Nanobody mutations against a Sphingomonadales tail assembly chaperone

The target was a tail assembly chaperone from Sphingomonadales: MDLDPQKVLLAAFPLDDVIAALDDWWAKEKEDAALPDDPPAQPDIMKPEVEIDSHRAVRALITLQEVVKIEIPESVIKEGGYDDFDEMKAHLVPQVKALFDKERDKQEKQHA

The starting nanobody, numbered sequentially rather than by an antibody scheme, was: EVQLVESGGGLVQAGGSLRLSCVASGIFSSSSFLAWYRQPPGNERDWVATILTDKEYDADSVKGRFTVSRDNAKNTLYLQMNSLEPEDTATYYCWDLSRDIWGQGTLVTVSS

Co-folded model of the target and the binder:
Amino acid sequence: MDLDPQKVLLAAFPLDDVIAALDDWWAKEKEDAALPDDPPAQPDIMKPEVEIDSHRAVRALITLQEVVKIEIPESVIKEGGYDDFDEMKAHLVPQVKALFDKERDKQEKQHA
Amino acid sequence: EVQLVESGGGLVQAGGSLRLSCVASGIFSSSSFLAWYRQPPGNERDWVATILTDKEYDADSVKGRFTVSRDNAKNTLYLQMNSLEPEDTATYYCWDLSRDIWGQGTLVTVSS
Repeated sequence: MDLDPQKVLLAAFPLDDVIAALDDWWAKEKEDAALPDDPPAQPDIMKPEVEIDSHRAVRALITLQEVVKIEIPESVIKEGGYDDFDEMKAHLVPQVKALFDKERDKQEKQHA
Repeated sequence: EVQLVESGGGLVQAGGSLRLSCVASGIFSSSSFLAWYRQPPGNERDWVATILTDKEYDADSVKGRFTVSRDNAKNTLYLQMNSLEPEDTATYYCWDLSRDIWGQGTLVTVSS
């Protein structure tokens, strides 16, 4: 496993790996939410299938940090969390990309 | 070899409306992850809105005033901006996160 942050920060943003990691994380979170062993009831048509509170969303940052090799502050998570996983991706992925680019630019300047 | 070209910027009075377009030279898929960002003069680029699949997600600062949409048949992403305020003055960028490409930007100036 390559854990050299400088090597990762000289590369392009790994968008495909980020999306895959979030999809995998979400699949596991849905399994964990079902741990009481109740079969899931059909959700009400007027409610999203699964909400993602901010505590749950913060756990995704651990997975994302392994992919992007930068520290992601908890403050990127929307206050109050998300109504569904698509909202989480739509909000979170662009911000992680922005952090990645800023850290890459900072590292390049510091190693000139 | 996909390029993004934003257009529709210009000078508008506060309270006015403007519609921006972002045309891709390639074909958007339904899985494209598309976003609008803006860069106020002298400041960093800020997220405005993301469209994923057919759902829009807006930053709090523009929620209720801006609407993002896309027309996949025309490979075009739109940003409808209503109730414009001087604080909305910025260069607006379209971003295809799936390909990690930006457009060249279009300037919006909102006068009081």

All structures and binding outcomes here were computed, and none was measured.

The F33Y/D100R variant of this nanobody was predicted to bind more weakly than the parent sequence. In the parent, Phe33 in CDR1 lay against target Ile19, Val93 and Pro94, and Asp100 in CDR3 formed a salt bridge with target Lys97. The mutant could not be placed reliably on the target. Arginine may have repelled that lysine, but its effect could not be separated from the tyrosine's.

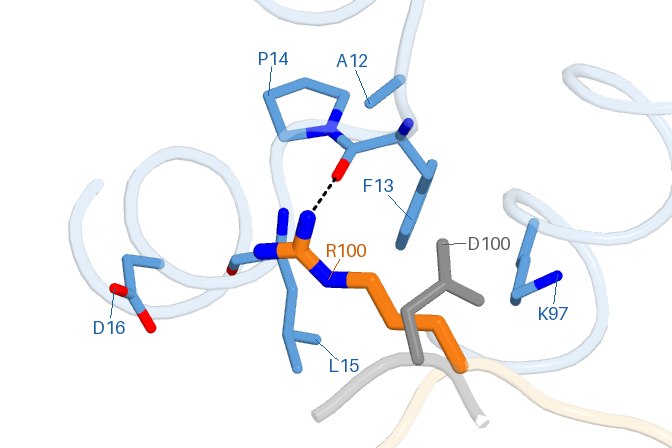
D100R near target Leu15, Asp16 and Lys97, with the old side chain gray, the new one orange and target residues blue. Dashes in these pictures mark polar contacts in a single prediction; a bond that most other predictions lack is treated as absent in the text.

F33W with S98Y was likely a wash in predicted binding. The larger Trp33 met target Lys89 and Ala90 instead of the hydrophobic patch under Phe33, while Tyr98 in CDR3 only grazed target Leu15, as serine had. The added bulk seemed to relocate contacts without improving them, and the parent stayed unchanged.

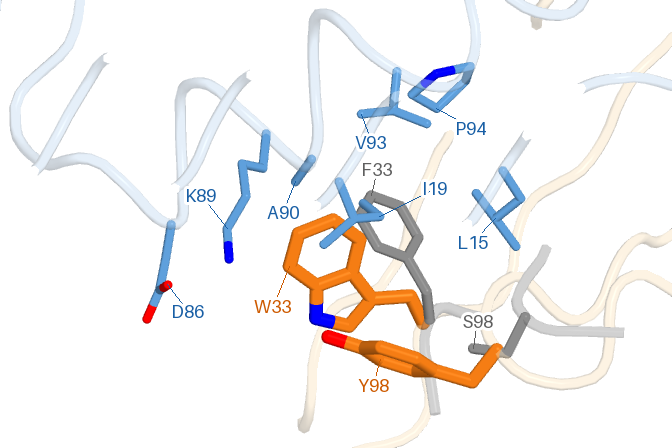
F33W and S98Y with target Leu15, Ile19, Lys89, Ala90, Val93 and Pro94.

Against the target, the L97I mutant was predicted to perform on par with the parent sequence. This CDR3 side chain left target Val93 and Pro94 for Leu15, apparently an even exchange of hydrophobic partners. Leucine was retained.

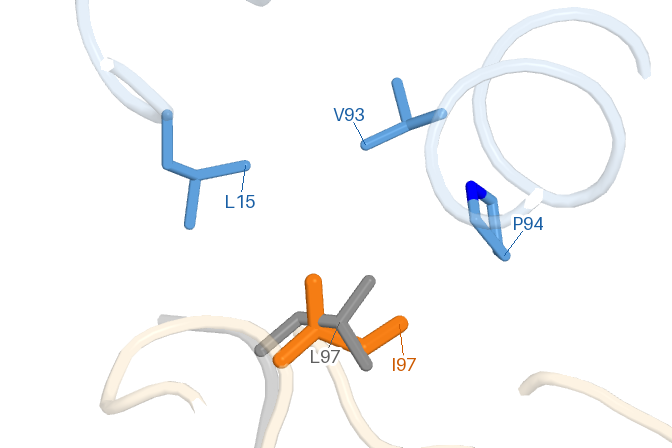
L97I beside target Leu15, Val93 and Pro94.

The Y57G mutant was no different from the parent sequence in modelled binding and was not kept. Tyr57 in CDR2 had covered target Asp86, Glu87 and Ala90, whereas glycine hardly reached Ala90. New packing of binder Thr50 against target Pro94, and binder Lys55 against target Asp86, may have offset the missing ring.

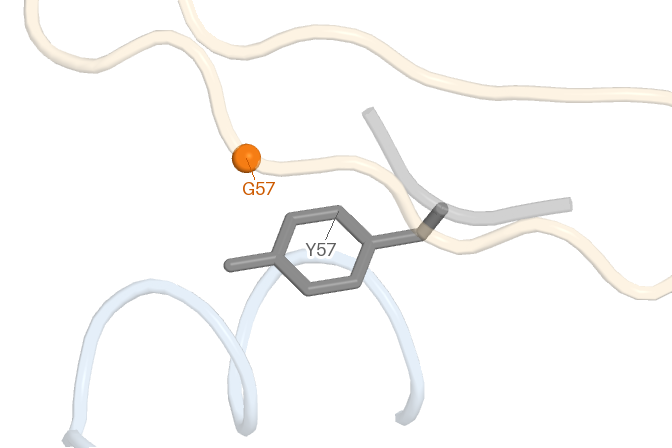
Y57G, with the old binder laid onto the new pose and no target residue near enough to draw.

Y57R with D100N was a predicted setback and was dropped. It replaced the tyrosine beside target Asp86 and Glu87 and removed the charge that had paired with target Lys97. No dependable bound structure emerged to explain the result. Both mutants lacking binder Asp100 had now behaved this way, which hinted that its salt bridge mattered, although neither changed it alone.

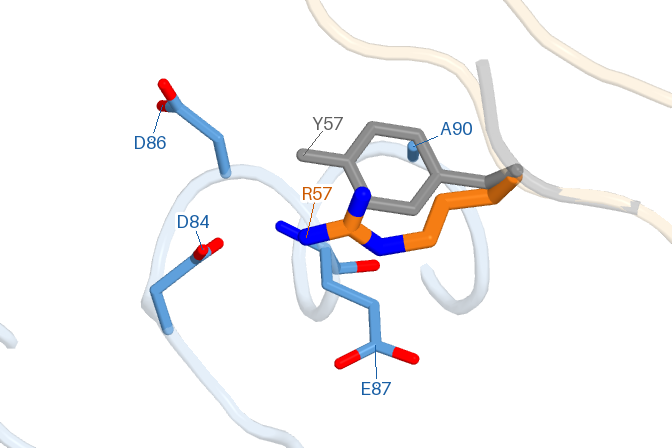
Y57R laid onto the earlier design's pose, near target Asp84, Asp86, Glu87 and Ala90.

Against the target, the L52H/T53K mutant was predicted to perform better than the parent sequence, and it became the new parent. Leu52 in CDR2 had rested on target Asp86 and Lys89, but His52 made no lasting contact, and neither did threonine or lysine at position 53. Binder Phe33 also lost target Val93. The contacts did not explain the gain.

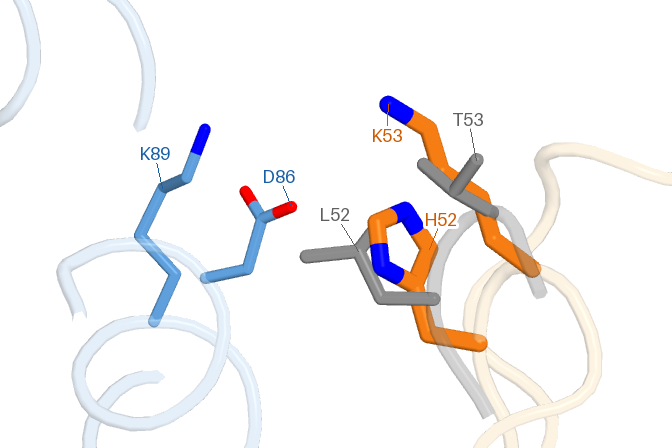
L52H and T53K near target Asp86 and Lys89.

The H52Y/W95M mutant was predicted to be a far stronger binder than the parent sequence. Unlike histidine, Tyr52 lay against target Asp86, Lys89 and Ala90 and hydrogen-bonded to Lys89. Binder Lys53 gained a salt bridge with target Asp86, and binder Phe33 shifted from target Lys89 to Val93 and Pro94. In CDR3, the slimmer, flexible Met95 touched target Lys97, as tryptophan had. A ring bearing a hydroxyl plausibly suited the partly polar surface facing position 52, but either mutation could have contributed. Both were carried forward.

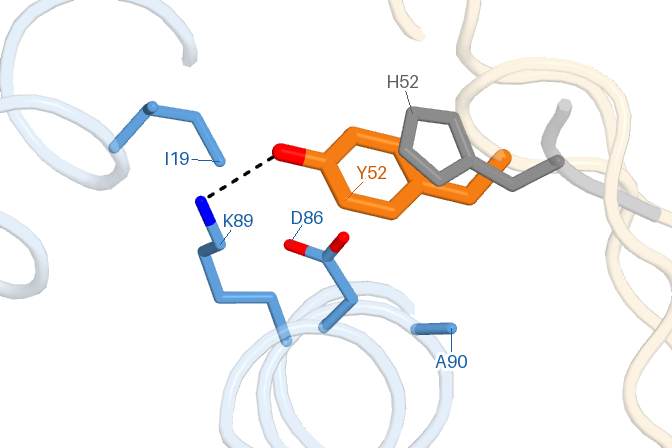
H52Y with target Ile19, Asp86, Lys89 and Ala90.

F33M with M95F was likely a setback, according to the prediction, and was discarded. Phe33 had reached target Leu15, Ala90, Val93 and Pro94, while Met33 met only Lys89 and Ala90. Phe95 kept methionine's contact with target Lys97, but binder Leu97 lost its own, and binder Trp102 lost a hydrogen bond to target Asp101. A rigid ring at 95 may have disturbed its neighbors.

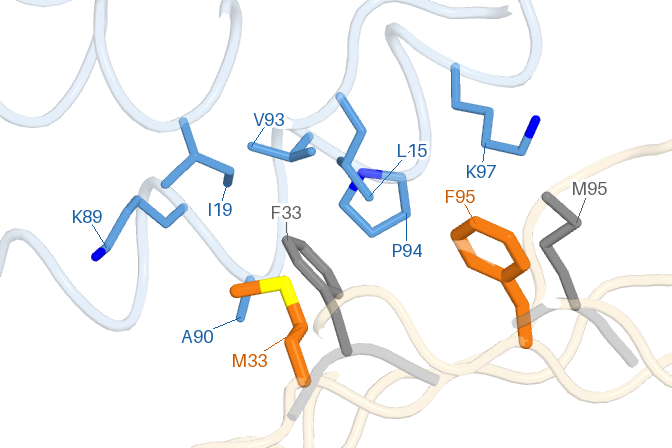
F33M and M95F with target Leu15, Lys89, Ala90, Val93, Pro94 and Lys97.

Against the target, the Y57T mutant was computed to outperform the parent sequence, which it replaced. Threonine gave up tyrosine's contacts with target Asp86 and Glu87, kept Ala90 and added His91. Salt bridges appeared between binder Asp46 and target Lys102 and between binder Lys55 and target Asp84, although binder Asp54 came near the like-charged target Asp86. Since glycine had brought no gain, the site seemed to prefer a compact side chain that could still pack.

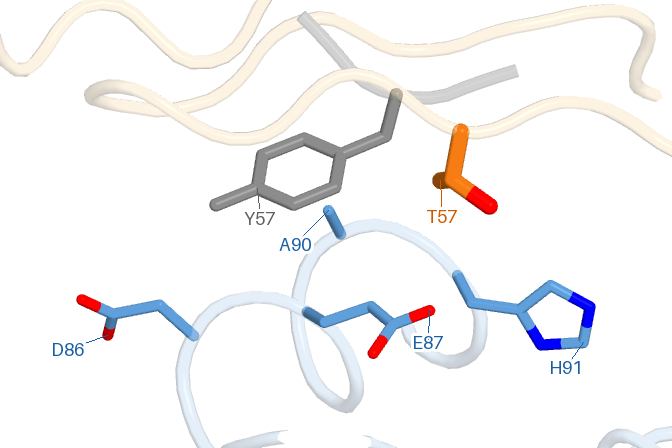
Y57T beside target Asp86, Glu87, Ala90 and His91.

The F33M mutant was indistinguishable from the parent sequence in predicted binding, and phenylalanine stayed. Methionine preserved the hydrophobic contacts with target Val93 and Pro94 and exchanged Ala90 for Lys89. This pointed toward M95F as the cause of the earlier paired setback, though the parent had since changed.

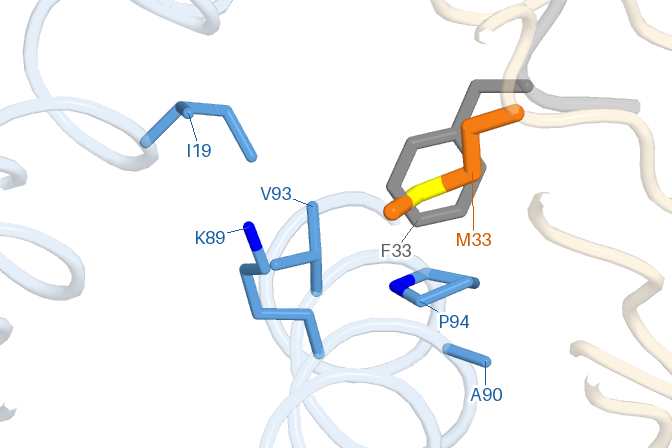
F33M with target Ile19, Lys89, Ala90, Val93 and Pro94.

T57I with D58N was expected to be a wash and was not adopted. Isoleucine, branched like threonine, held target Ala90 and His91 and added Glu87. Binder Asp58 had only brushed target His91, and asparagine made no persistent contact. Shape therefore appeared to matter more than the hydroxyl at position 57.

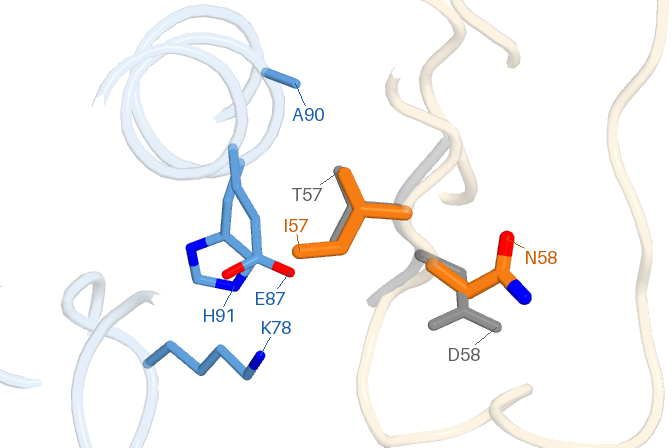
T57I and D58N near target Lys78, Glu87, Ala90 and His91.

Against the target, the K55R/L97Y mutant was predicted to perform far worse than the parent sequence. Arg55 kept lysine's salt bridge with target Asp84 and added another with Glu87. Binder Leu97 had touched only target Lys97, whereas tyrosine also spread over Leu15, Val93 and Pro94. However, the binder's framework Tyr37 lost both its packing and its backbone hydrogen bond to target Pro94. The new ring may have displaced that anchor, though the mutations were not separated. Neither was kept.

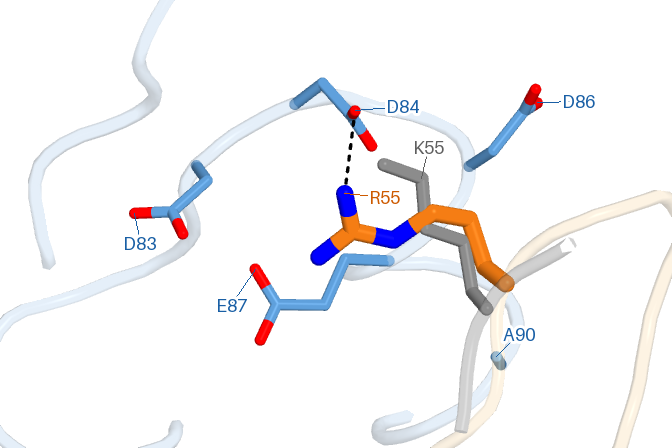
K55R among target Asp83, Asp84, Asp86 and Glu87.

The D58S/M95W mutant was modelled as a far weaker binder than the parent sequence and was set aside. Ser58 lost a marginal contact with target His91. Trp95 still met target Lys97, but binder Leu97 came away from that lysine, and binder Phe33 from target Pro94. The resemblance to the mutant containing M95F suggested that aromatic bulk at 95 was unfavorable, without clearing the serine.

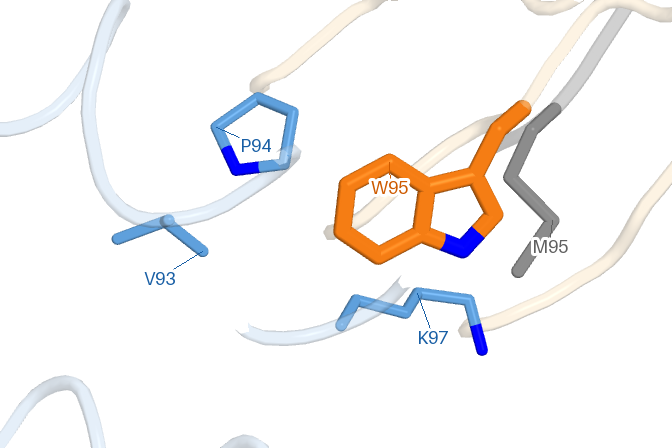
M95W beside target Val93, Pro94 and Lys97.

K53D with S98P was a likely setback in computed binding, so the parent stood. Lys53 had formed a salt bridge with target Asp86 despite the nearby target Lys89, and aspartate put a negative charge beside that acid instead. Pro98 made fuller contact with target Leu15 than serine had. Charge repulsion was a plausible cause, although proline could also have constrained CDR3.

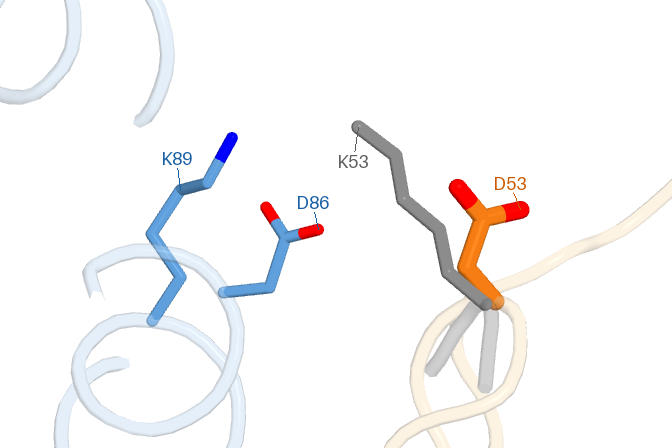
K53D near target Asp86 and Lys89.

Against the target, the L97T/S98G mutant was expected to fare worse than the parent sequence and was dropped. Position 97 moved from target Lys97 to Leu15, which Gly98, like serine, only skimmed. Binder Thr50 lost its hydrogen bond to the target Ala90 backbone, and binder Phe33 left target Pro94. A smaller, polar residue next to a flexible glycine may have supported the loop less well.

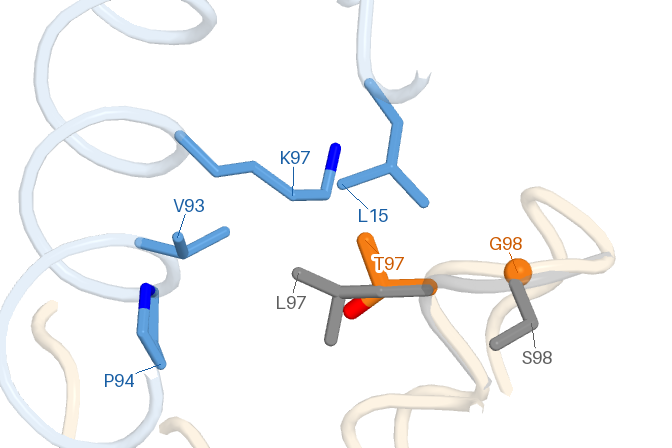
L97T and S98G with target Leu15, Val93, Pro94 and Lys97.

The L97W mutant was predicted to bind far more weakly than the parent sequence and was not kept. Tryptophan added target Leu15, Val93 and Pro94 to leucine's contact with target Lys97. Yet binder Phe33 lost target Ala90 and Pro94, and binder Tyr37 again lost its backbone hydrogen bond. This single mutation supported the inference that a large ring here gained contacts at the expense of more valuable ones.

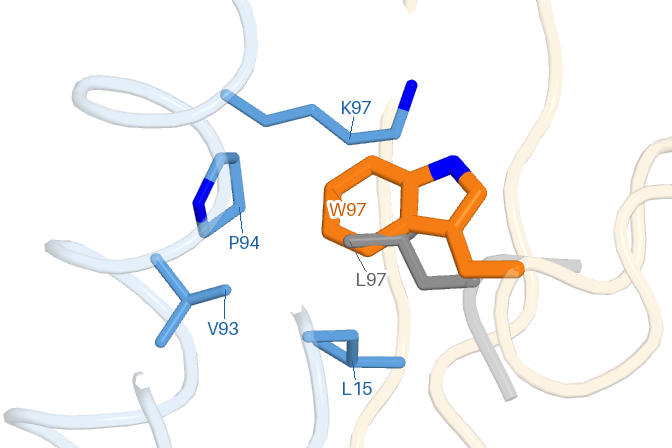
L97W beside target Leu15, Val93, Pro94 and Lys97.

Y52G was a large predicted setback, and tyrosine was retained. Glycine offered nothing in place of the ring's packing against target Lys89 and Ala90. The salt bridge from binder Lys53 to target Asp86 also disappeared, as did the contact of binder Phe33 with target Pro94. Both had appeared when Tyr52 was introduced, suggesting that it also positioned its neighbors.

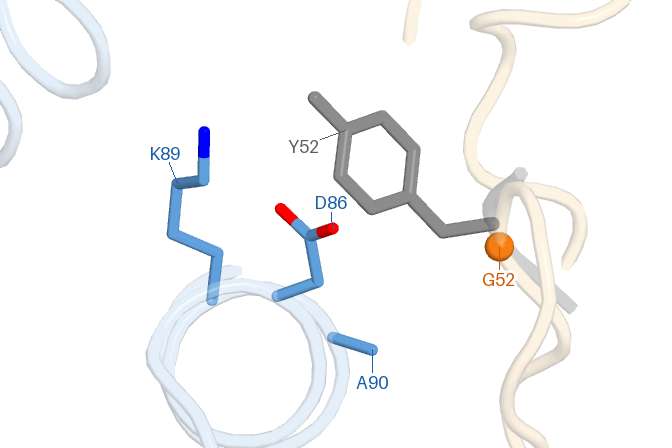
Y52G near target Asp86, Lys89 and Ala90.

Against the target, L97I, repeated on the current parent sequence, was predicted to perform about as well as that parent. Isoleucine kept target Lys97 and added Leu15 and Pro94. Binder Phe33 and Thr50 lost the same contacts as in L97T/S98G, so those losses alone probably did not explain that setback. A medium aliphatic side chain seemed sufficient, and leucine stayed.

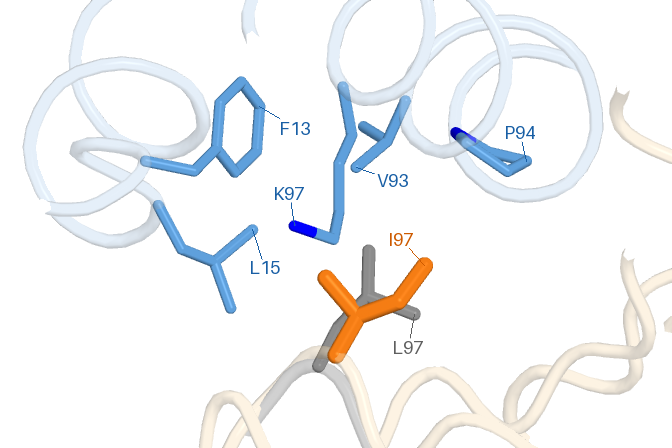
L97I with target Phe13, Leu15, Val93, Pro94 and Lys97.

The best design carried L52Y, T53K, Y57T and W95M and was predicted to bind far better than the starting nanobody, with a confidently modelled interface: EVQLVESGGGLVQAGGSLRLSCVASGIFSSSSFLAWYRQPPGNERDWVATIYKDKETDADSVKGRFTVSRDNAKNTLYLQMNSLEPEDTATYYCMDLSRDIWGQGTLVTVSS

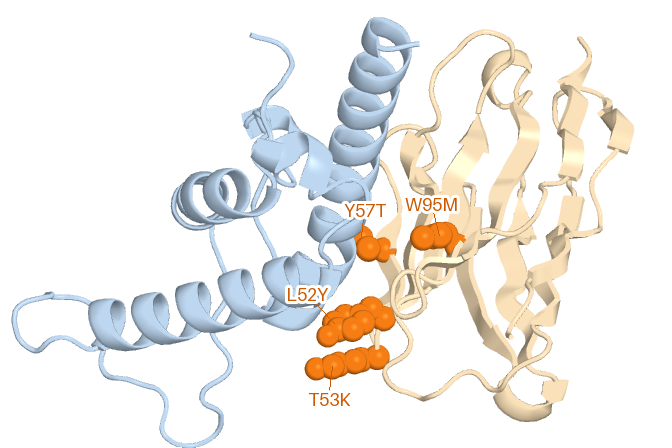
The final complex, with the target pale blue, the binder pale orange and side chains that differ from the start as orange spheres.

The predictions favored a binder that covered the helical target surface from Lys89 to Lys97 and matched the charges at either end. In CDR2, they favored tyrosine at 52 against target Lys89 and Ala90, and a compact branched residue, threonine or isoleucine, at 57 against target Ala90 and His91. Binder Lys53 and Lys55 paired with target Asp86 and Asp84, while the binder's framework Glu44 and Asp46 paired with target Lys102. Phenylalanine or methionine served at 33, over target Val93 and Pro94. Binder Tyr37, Trp47 and Thr50 also surrounded that proline, with Tyr37 and Thr50 hydrogen-bonding to the target backbone, though none of these was mutated.

In CDR3, the predictions favored methionine at 95 and leucine or isoleucine at 97. They argued most clearly against stripping the side chain from 52 or placing a large aromatic at 97. Paired mutations gave less certain warnings against aromatics at 95, an acid at 53, threonine at 97 and replacing Asp100. Overall, they favored side chains that fitted without displacing their neighbors over those that simply touched more of the target.